Q: The target is 3-hydroxyacyl-CoA dehydrogenase from Alphaproteobacteria: MRRSSSPAVSAPGSTCSSHGTTSTRHSVPRSMEEGSEMDKLTIGVVGFGVIGQRWAACFAHAGHDVRVYDPAERRETVLNEVLPALAADLDGLKGPAPATGAIRLFPTMAETLEGVDFVQENGPEDLSLKRRLLAEIEDHIGDEVIVASSSSALLVSDIQAECRVPGRIVLGHPFNPAHLMPLVEIVGGRATDPQAIARARAVYEDVGKKPVTLNREVTGHIALRLMGAMWREAIALVRDGVASVEDIDRAFMYGPGPKWTLQGSFISNSLNADGIEDFLRKYGPTYQAIWDTLLEARLDADTIRAVSASTGAATHGRGPEELRAARDAGLVGILRTVAEHGAL

The starting minibinder is: SSEEEIKKAREKLFYFLYYYSDKYEDLDYIFIKLNNMPEEFYEKLLEFDNEYFGGEDVEPSEENFEKYMEFFNEFLEEYFGEDAEFYKF

Here is the predicted structure of the unmutated complex.
């Protein structure tokens, strides 16, 4: 937590402001400065599918040693092809790491988790499998080691229910593509110790993630709920013939999207008035009237056909590979701009 | 019990999907689909598992993964009819 304690971890800010090559300065305030004062961690990554691979790359790029367990036998492709590509993506986003940690694969859980400071769990999304996996993890770590699950579908309260030490169990839910997207949603279950949440947050900040903490479990957490709310209305507008997918997406891309990307919706809206209370008083009745008219959407066959046809037209003949490449290239630039100019 | 047998059959399916995660860009959709399947799906899954695998643990293979996908799609056709296309892998 604080810099002087073991297994304490300070999360770096995200800026490079110390030490000659990429980071500068060494001591207090908030910056990545940082470098020589951070304790190196040993991170257990349990489950080495798509998500675990990206977590391992992130932890290693931040200078932590990573110990990996997965029963799958396809290590050579991952080590020789996938991990180097992920490292290159991270170099593009954050600049080259001053010192990369090692990523090592082990044949047993016992060897993997020996001496680890933190565990990121990425196993199958079935509750009974997850409970058994956590029990196996717990057999090989001390009581103070945090176990963060990448689960998107399961509640921490359910996952932790059969754990020996439920207080150390948290959710650490990344967003795809998990090595590039900075968001990590952190939530505890009913039995989670608040200090486990605080420590997980510190680890993720150190890795260069932008963690957000939920005070209680809700379906879809924060980001997916916001995405779902917006998309339900967007789908309904297409269904009802109000606008095309292209025009709806452009309305967001060239309207509120860039502003909210930099500042979030609350800060951005507060600037449209004399602060947020003034905004709510002046424009709240208008928003309330709009909310009363928002549409329901169900993905019946006719709606899916309409959305699919309109989405297809919006691609203008570009295939998925071209669109993904453009998105990934643009995403790096956007995230760098947010790091430099963003309010949060 | 049959609850325990269904639980084991479900675990095997989820492990196979995890094992072949490179075939799917967004595992969240797969797990959301499975978490929203009716109870009848998992009862049929147990029947399939007993017939095809003999109720035994088997190592992941592309052939066995394809059999799971065939089973899944056949259930969707039978259960959802015209709407099955919206749930298929």
């Amino acid at each position: 937590m604080r810099r002087s304690s073991s297994p304490a971890v300070s999360a770096p800010g995200s800026t490079c402001s110390s030490h000659g090559t990429t980071s500068t300065r060494h001591s207090v305030p908030r910056s990545m400065e940082e470098g020589s004062e951070m304790d190196k961690l040993t991170i257990g990554v349990v489950g080495f599918g798509v998500i675990g691979q990206r977590w391992a790359a992130c932890f290693a790029h931040a200078g932590h040693d990573v110990r990996v367990y997965d029963p799958a036998e396809r290590r050579e492709t991952v080590l020789n092809e996938v991990l180097p590509a992920l490292a290159a993506d991270l170099d593009g986003l954050k600049g080259p790491a001053p010192a990369t940690g090692a990523i090592r694969l082990f044949p047993t859980m016992a060897e993997t988790l020996e001496g680890v400071d933190f565990v990121q769990e990425n196993g199958p999304e079935d509750l009974s499998l997850k409970r058994r996996l956590l029990a196996e993890i717990e057999d090989h770590i001390g009581d103070e080691v945090i176990v963060a699950s990448s689960s998107s579908a399961l509640l921490v309260s359910d996952i932790q229910a059969e754990c020996r030490v439920p207080g150390r169990i948290v959710l650490g839910h990344p967003f795809n593509p998990a090595h590039l997207m900075p968001l990590v949603e952190i939530v505890g279950g009913r039995a989670t110790d608040p200090q486990a949440i605080a420590r997980a947050r510190a680890v993720y900040e150190d890795v260069g993630k932008k963690p957000v903490t939920l005070n209680r479990e809700v379906t879809g957490h924060i980001a997916l709920r916001l995405m779902g709310a917006m998309w339900r209305e967007a789908i309904a507008l297409v269904r009802d013939g109000v606008a095309s997918v292209e025009d709806i997406d452009r309305a967001f891309m060239y309207g509120p999207g860039p502003k909210w990307t930099l500042q979030g919706s609350f800060i951005s809206n507060s600037l449209n008035a004399d602060g947020i209370e003034d905004f709510l008083r002046k424009y709240g009745p208008t928003y309330q009237a709009i909310w009363d008219t928002l549409l329901e959407a169900r993905l019946d066959a006719d709606t899916i056909r309409a959305v699919s046809a309109s989405t297809g037209a919006a691609t203008h003949g570009r295939g998925p590979e071209e669109l993904r490449a453009a998105r990934d290239a643009g995403l790096v630039g956007i995230l760098r701009t947010v790091a430099e100019h963003g309010a949060l | 019990s049959s609850e325990e047998e269904i639980k084991k059959a479900r675990e095997k399916l989820f492990y196979f999907l995890y094992y072949y995660s490179d075939k799917y860009e967004d595992l969240d959709y797969i797990f959301i689909k499975l978490n929203n399947m009716p109870e009848e799906f998992y009862e049929k899954l147990l029947e399939f598992d007993n017939e095809y695998f003999g109720g035994e643990d088997v190592e992941p293979s592309e052939e066995n993964f394809e059999k799971y996908m065939e089973f899944f799609n056949e259930f969707l056709e039978e259960y959802f009819g015209e709407d099955a296309e919206f749930y298929k892998f």

A: Every structure and binding effect here is a computed judgment of a predicted interface, not a measurement.

Q: Can you tell me whether R10V with Y18F improves the binder's affinity?

A: No, predicted affinity drops sharply. In the starting design, binder Arg10 forms a salt bridge with target Asp126, while binder Tyr18 hydrogen-bonds to the target's Asp70 and Phe48 backbone. The variant cannot be placed reliably, perhaps because valine lacks the charge and phenylalanine the hydroxyl.

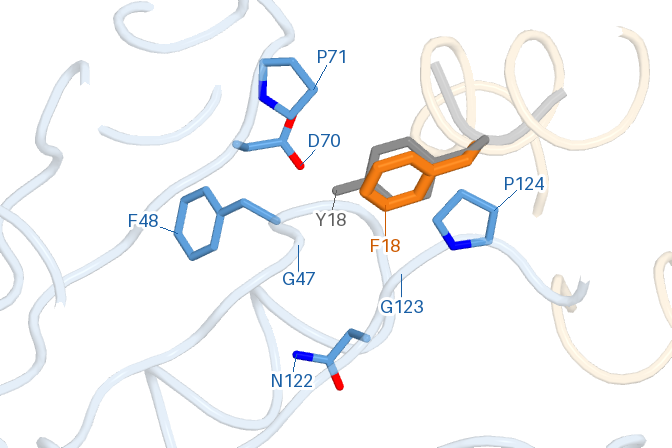
Y18F is shown near target Phe48, Asp70 and Pro124, with the old side chain gray, the new one orange and target residues blue. Here and below, any dashes link polar atoms that lie close in one sampled model; the text follows the consensus of the predictions, so the two can differ.

Q: What does E11R with Y19M do to binding?

A: Decline, by prediction. Binder Glu11 pairs with target Arg132, where another arginine could be repelled, and binder Tyr19 rests on target Ala72. The variant's position is uncertain, so repulsion is only an inference.

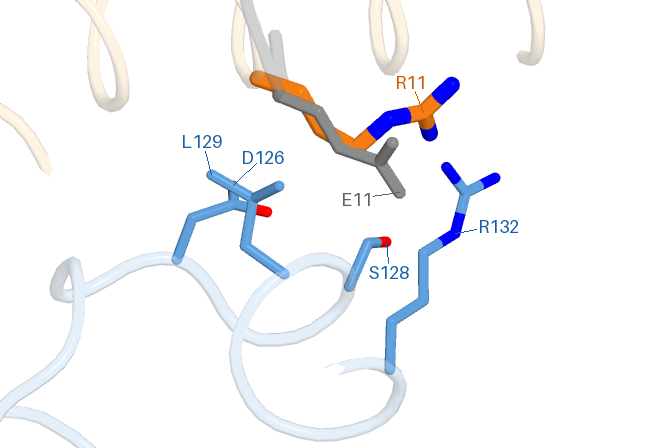
E11R is shown near target Asp126, Ser128 and Arg132.

Q: How would binding shift with E11D and Y19E?

A: It is predicted to weaken, again without a dependable pose. Aspartate keeps the charge but may be too short to reach target Arg132, while glutamate replaces the ring against target Ala72 with a charged group.

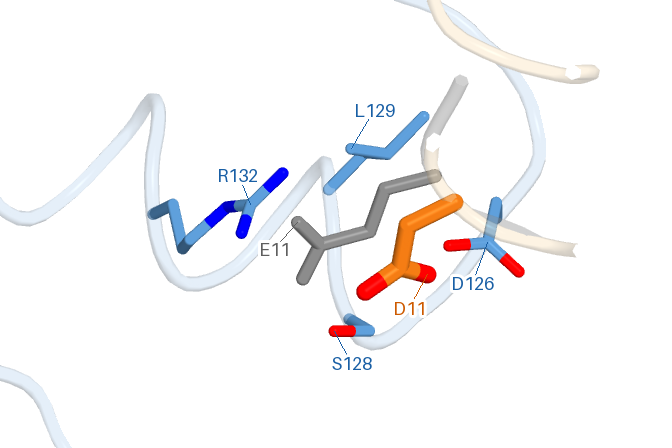
E11D is shown near target Ser128, Leu129 and Arg132.

Q: What would you anticipate from R10F with Y20H?

A: A large predicted decline. Binder Tyr20 only grazes target Arg74, so losing the salt bridge from binder Arg10 to target Asp126 seems the likelier cause, though there is no trustworthy pose to check.

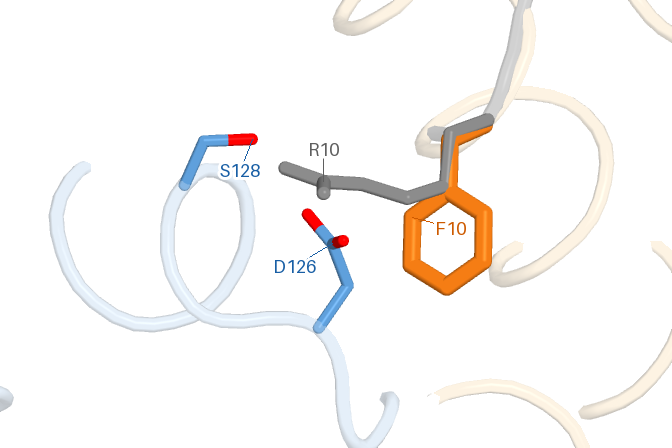
R10F, laid onto the earlier design's pose, is shown near target Asp126 and Ser128.

Q: Does Y18F with F86Y improve affinity?

A: No, computed affinity drops, and the starting design remains the incumbent. The binder loses its Tyr18 hydroxyl and adds one where its Phe86 meets the target's nonpolar Ala301 and Ile304. Either could hurt, and the variant's placement is unresolved.

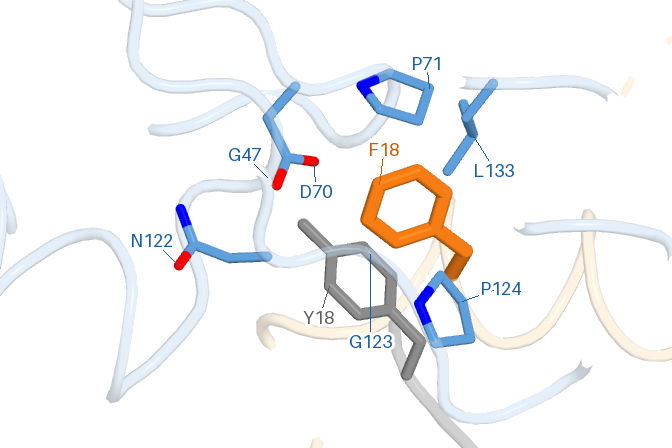
Y18F is shown near target Asp70, Gly123 and Pro124.

Q: What is your verdict on K7Q with F31Y?

A: Improvement, as modelled, and both edits enter the incumbent. Binder Lys7 lies against target Ser128, whereas its replacement hydrogen-bonds to target Asp126. Binder Tyr31 keeps the ring's contact with target Glu125 and adds target Pro124. Binder Asn35 gains a hydrogen bond to the target's Glu125 backbone, although binder Glu11 and Tyr19 lose hydrogen bonds. A closer fit to this target loop may explain the gain, but neither edit is isolated.

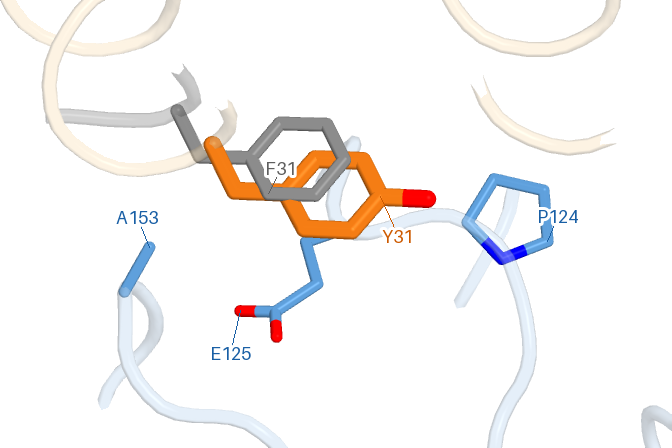
F31Y is shown near target Pro124, Glu125 and Ala153.

Q: Which way would binding move with E11P and Y18S?

A: It is expected to weaken greatly, and no reliable pose emerges. Proline cannot pair with target Arg132 and may distort the binder's first helix. Serine has a hydroxyl but probably lacks the reach to meet target Asp70 and the bulk to cover target Pro124.

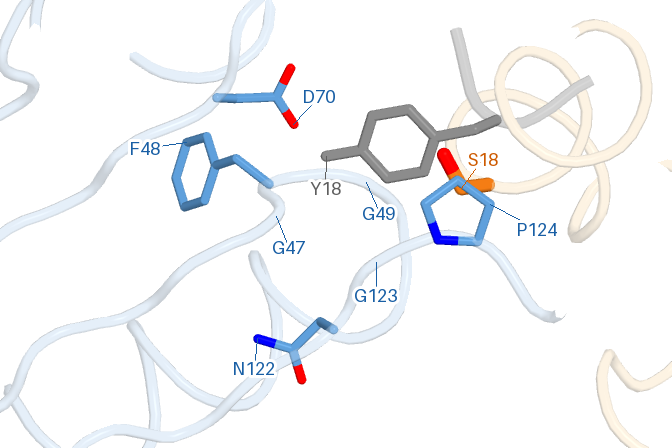
Y18S is shown near target Phe48, Asp70 and Pro124.

Q: What do you expect from L27R with D83P?

A: A decline in predicted binding. Binder Leu27 touches target Val50, whereas the arginine lies on target Ile51, bringing charge to a nonpolar patch that may not suit it. Proline loses binder Asp83's marginal contact with target Ala301. Some packing appears elsewhere, but binder Tyr31 leaves target Pro124.

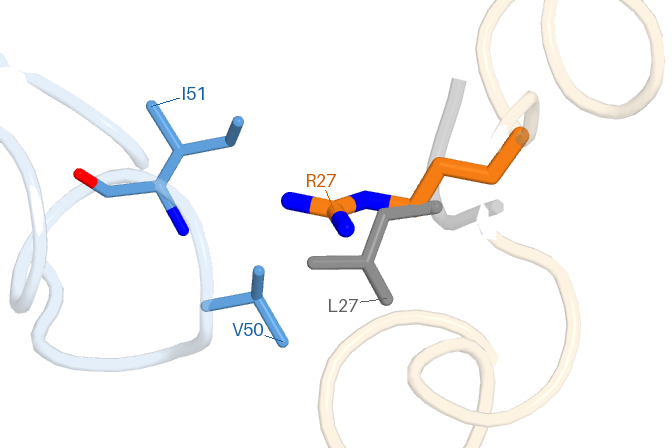
L27R is shown near target Val50 and Ile51.

Q: Is affinity better with R10A and I32V?

A: No, modelled affinity falls. Alanine gives up the salt bridge to target Asp126, and valine loses binder Ile32's contact with target Ala153. Both side chains seem too short, and the hydrogen bonds regained by binder Glu11 and Tyr19 apparently do not compensate.

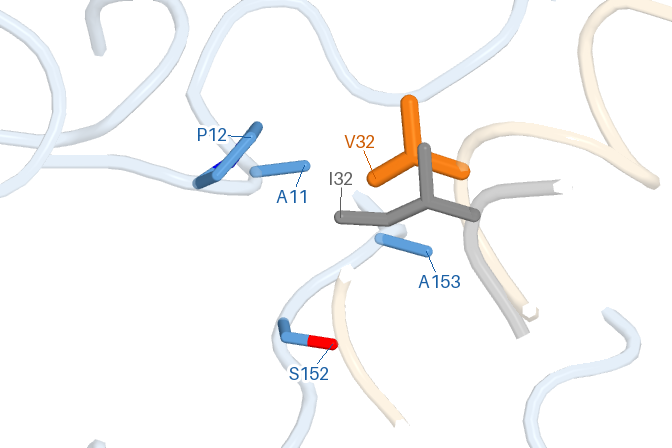
I32V is shown near target Ser152 and Ala153.

Q: Briefly, what follows from Q7E with F86Y?

A: A steep predicted decline. At binder position 7, the hydrogen bond moves from target Asp126 to Ser128, possibly through repulsion between the acids. Binder Tyr86 still meets target Ile304, but binder Tyr31 loses target Pro124 and binder Asn35 loses its bond to target Glu125. This round may loosen the hold on that loop.

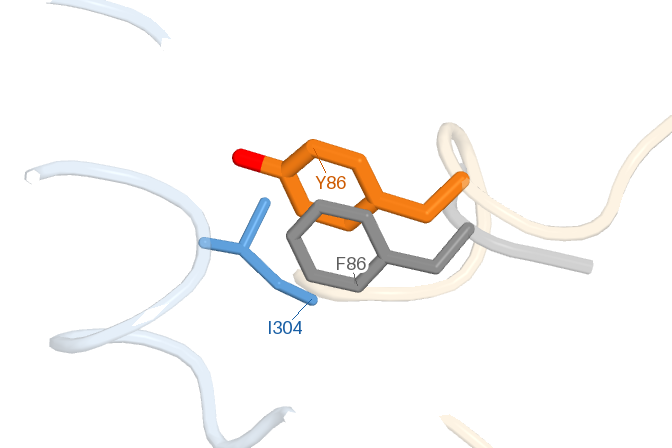
F86Y is shown near target Ile304.

Q: How would binding respond to E11Q with F14L?

A: It is predicted to weaken greatly, leaving the pose uncertain. Neutral glutamine cannot keep the salt bridge to target Arg132, and leucine may cover target Glu125 and Asp126 less well than binder Phe14's flat ring.

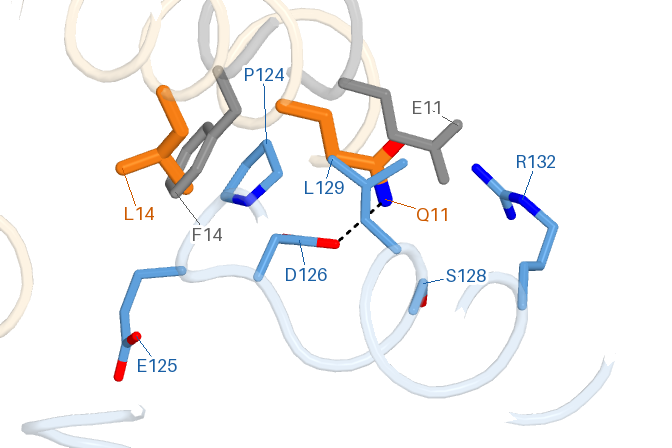
E11Q and F14L are shown near target Glu125, Asp126 and Arg132.

Q: What outcome would you anticipate for L27G with D83W?

A: A computed decline. Tryptophan spreads across target Asp300, Ala301 and Ile304, where aspartate hardly makes contact. Glycine, however, gives up target Val50 and may destabilize the binder's second helix, which could outweigh the added packing.

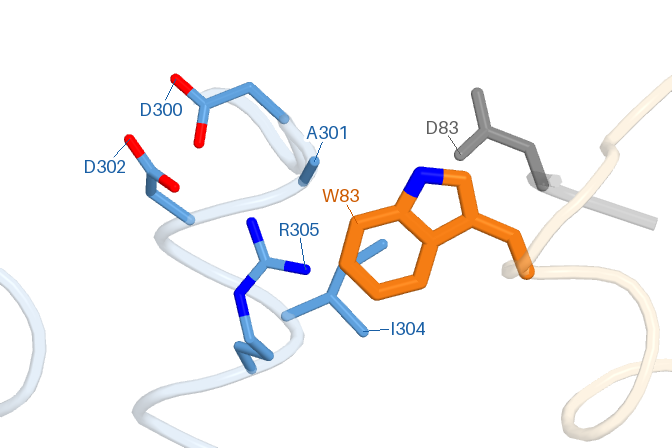
D83W is shown near target Asp300, Ala301 and Ile304.

Q: Do E11T and Y18F raise affinity?

A: No, predicted affinity falls steeply. The binder loses both the charge facing target Arg132 and the hydroxyl facing target Asp70. As in each earlier round altering either position, no dependable pose results, suggesting that these residues anchor the helix.

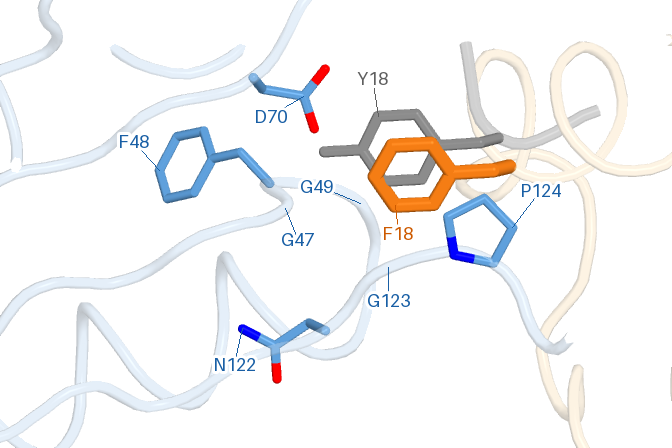
Y18F is shown near target Phe48, Gly49 and Asp70.

Q: How would you sum up L17V with F86L?

A: Improvement, in the prediction, so both join the incumbent. Neither leucine nor valine at binder position 17 steadily touches the target. Binder Leu86 meets target Ile304 as phenylalanine does, and binder Ser21 gains contact with target Val50. The binder may settle more snugly, but the contacts do not show which edit matters.

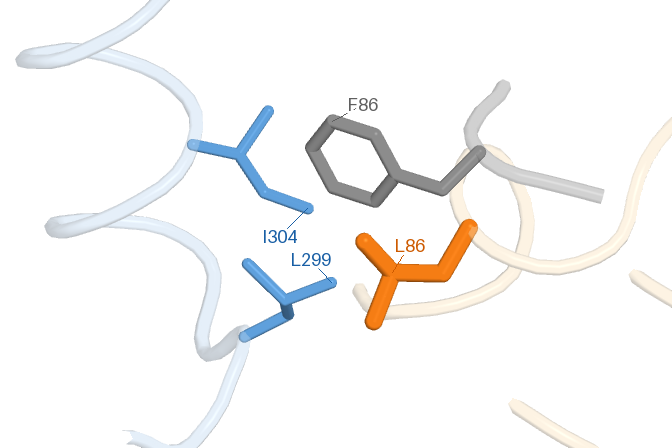
F86L is shown near target Leu299 and Ile304.

Q: How would binding shift if the binder took on I30V and K33Q?

A: It is predicted to strengthen, and both edits are carried forward. Neither position has a lasting target contact before or after, so the contacts do not explain the gain.

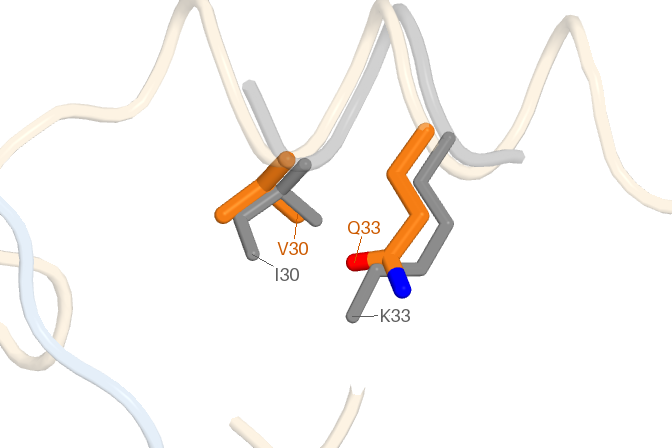
I30V and K33Q are shown, with no target residue close enough to draw.

Q: What would you expect of K23F with Y31I?

A: A large decline in modelled binding. Isoleucine keeps binder Tyr31's contact with target Glu125 but loses target Pro124. Binder Phe23 merely brushes target Arg3, while the lysine it replaces has no steady partner. Losing the ring at position 31 is a plausible cause, though it is not isolated.

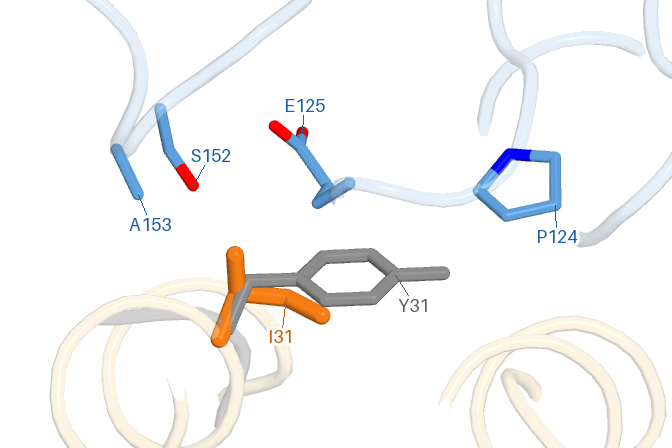
Y31I is shown near target Pro124 and Glu125.

Q: Does affinity improve with E25V and N35Q?

A: No, predicted affinity drops sharply. Binder Glu25 forms salt bridges with target Arg324 and Arg327, and its backbone hydrogen-bonds to target Asn176. Valine loses all of these. Glutamine retains binder Asn35's bond to the target's Glu125 backbone but leaves target Ala153, and binder Ser21 releases target Val50. The missing charge pairing probably contributes.

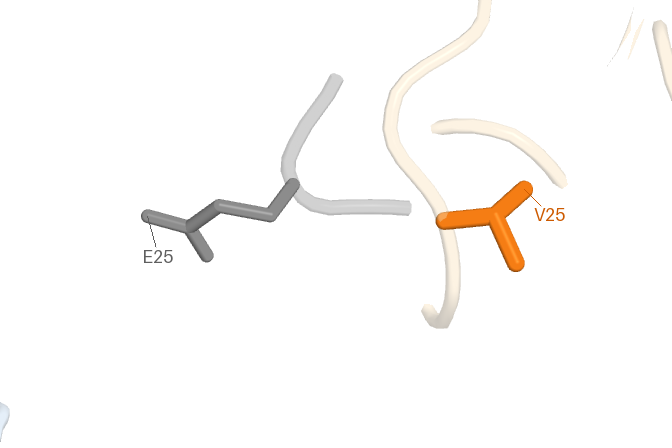
E25V is shown with the old binder laid onto the new pose and no target residue close enough to draw.

Q: Which design comes out best overall?

A: The one carrying K7Q, L17V, I30V, F31Y, K33Q and F86L, whose predicted interface is confident and far better than the start's: SSEEEIQKAREKLFYFVYYYSDKYEDLDYVYIQLNNMPEEFYEKLLEFDNEYFGGEDVEPSEENFEKYMEFFNEFLEEYFGEDAELYKF

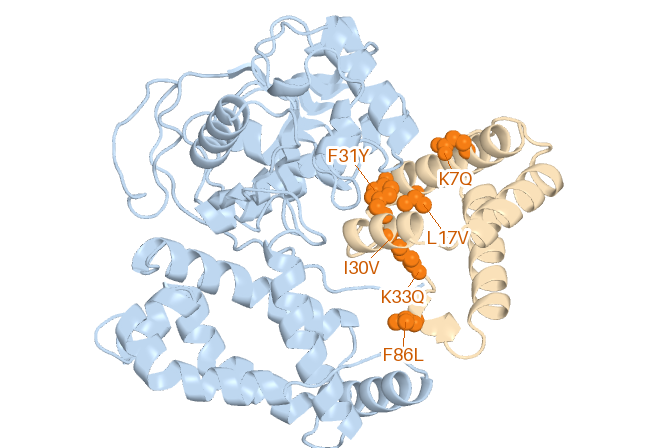
The final complex is shown with the target pale blue, the binder pale orange and side chains that differ from the start as orange spheres.

Q: What does this target want from a binder?

A: The predictions favor a close fit around the target's Pro124 to Asp126 loop. The binder supplies a neutral hydrogen-bonding Gln7, a positive Arg10, aromatic rings at Phe14 and Tyr31, and an amide at Asn35. They also favor binder Tyr18, with its ring and hydroxyl against target Asp70 and the Gly47 to Gly49 loop, and acids facing the target's arginines: binder Glu11 at Arg132, and binder Glu25 at Arg324 and Arg327.

Around these, the preferred design has binder Asp28 hydrogen-bonding to target Ser152 and His173, binder Ser21 against target Val50, and aliphatic side chains at binder positions 27, 32 and 86. Because the edits come in pairs, each preference is an inference. The predictions lean against removing the salt bridges, stripping the binder's Tyr18 hydroxyl, replacing its loop-facing rings, or putting proline or glycine into its helices.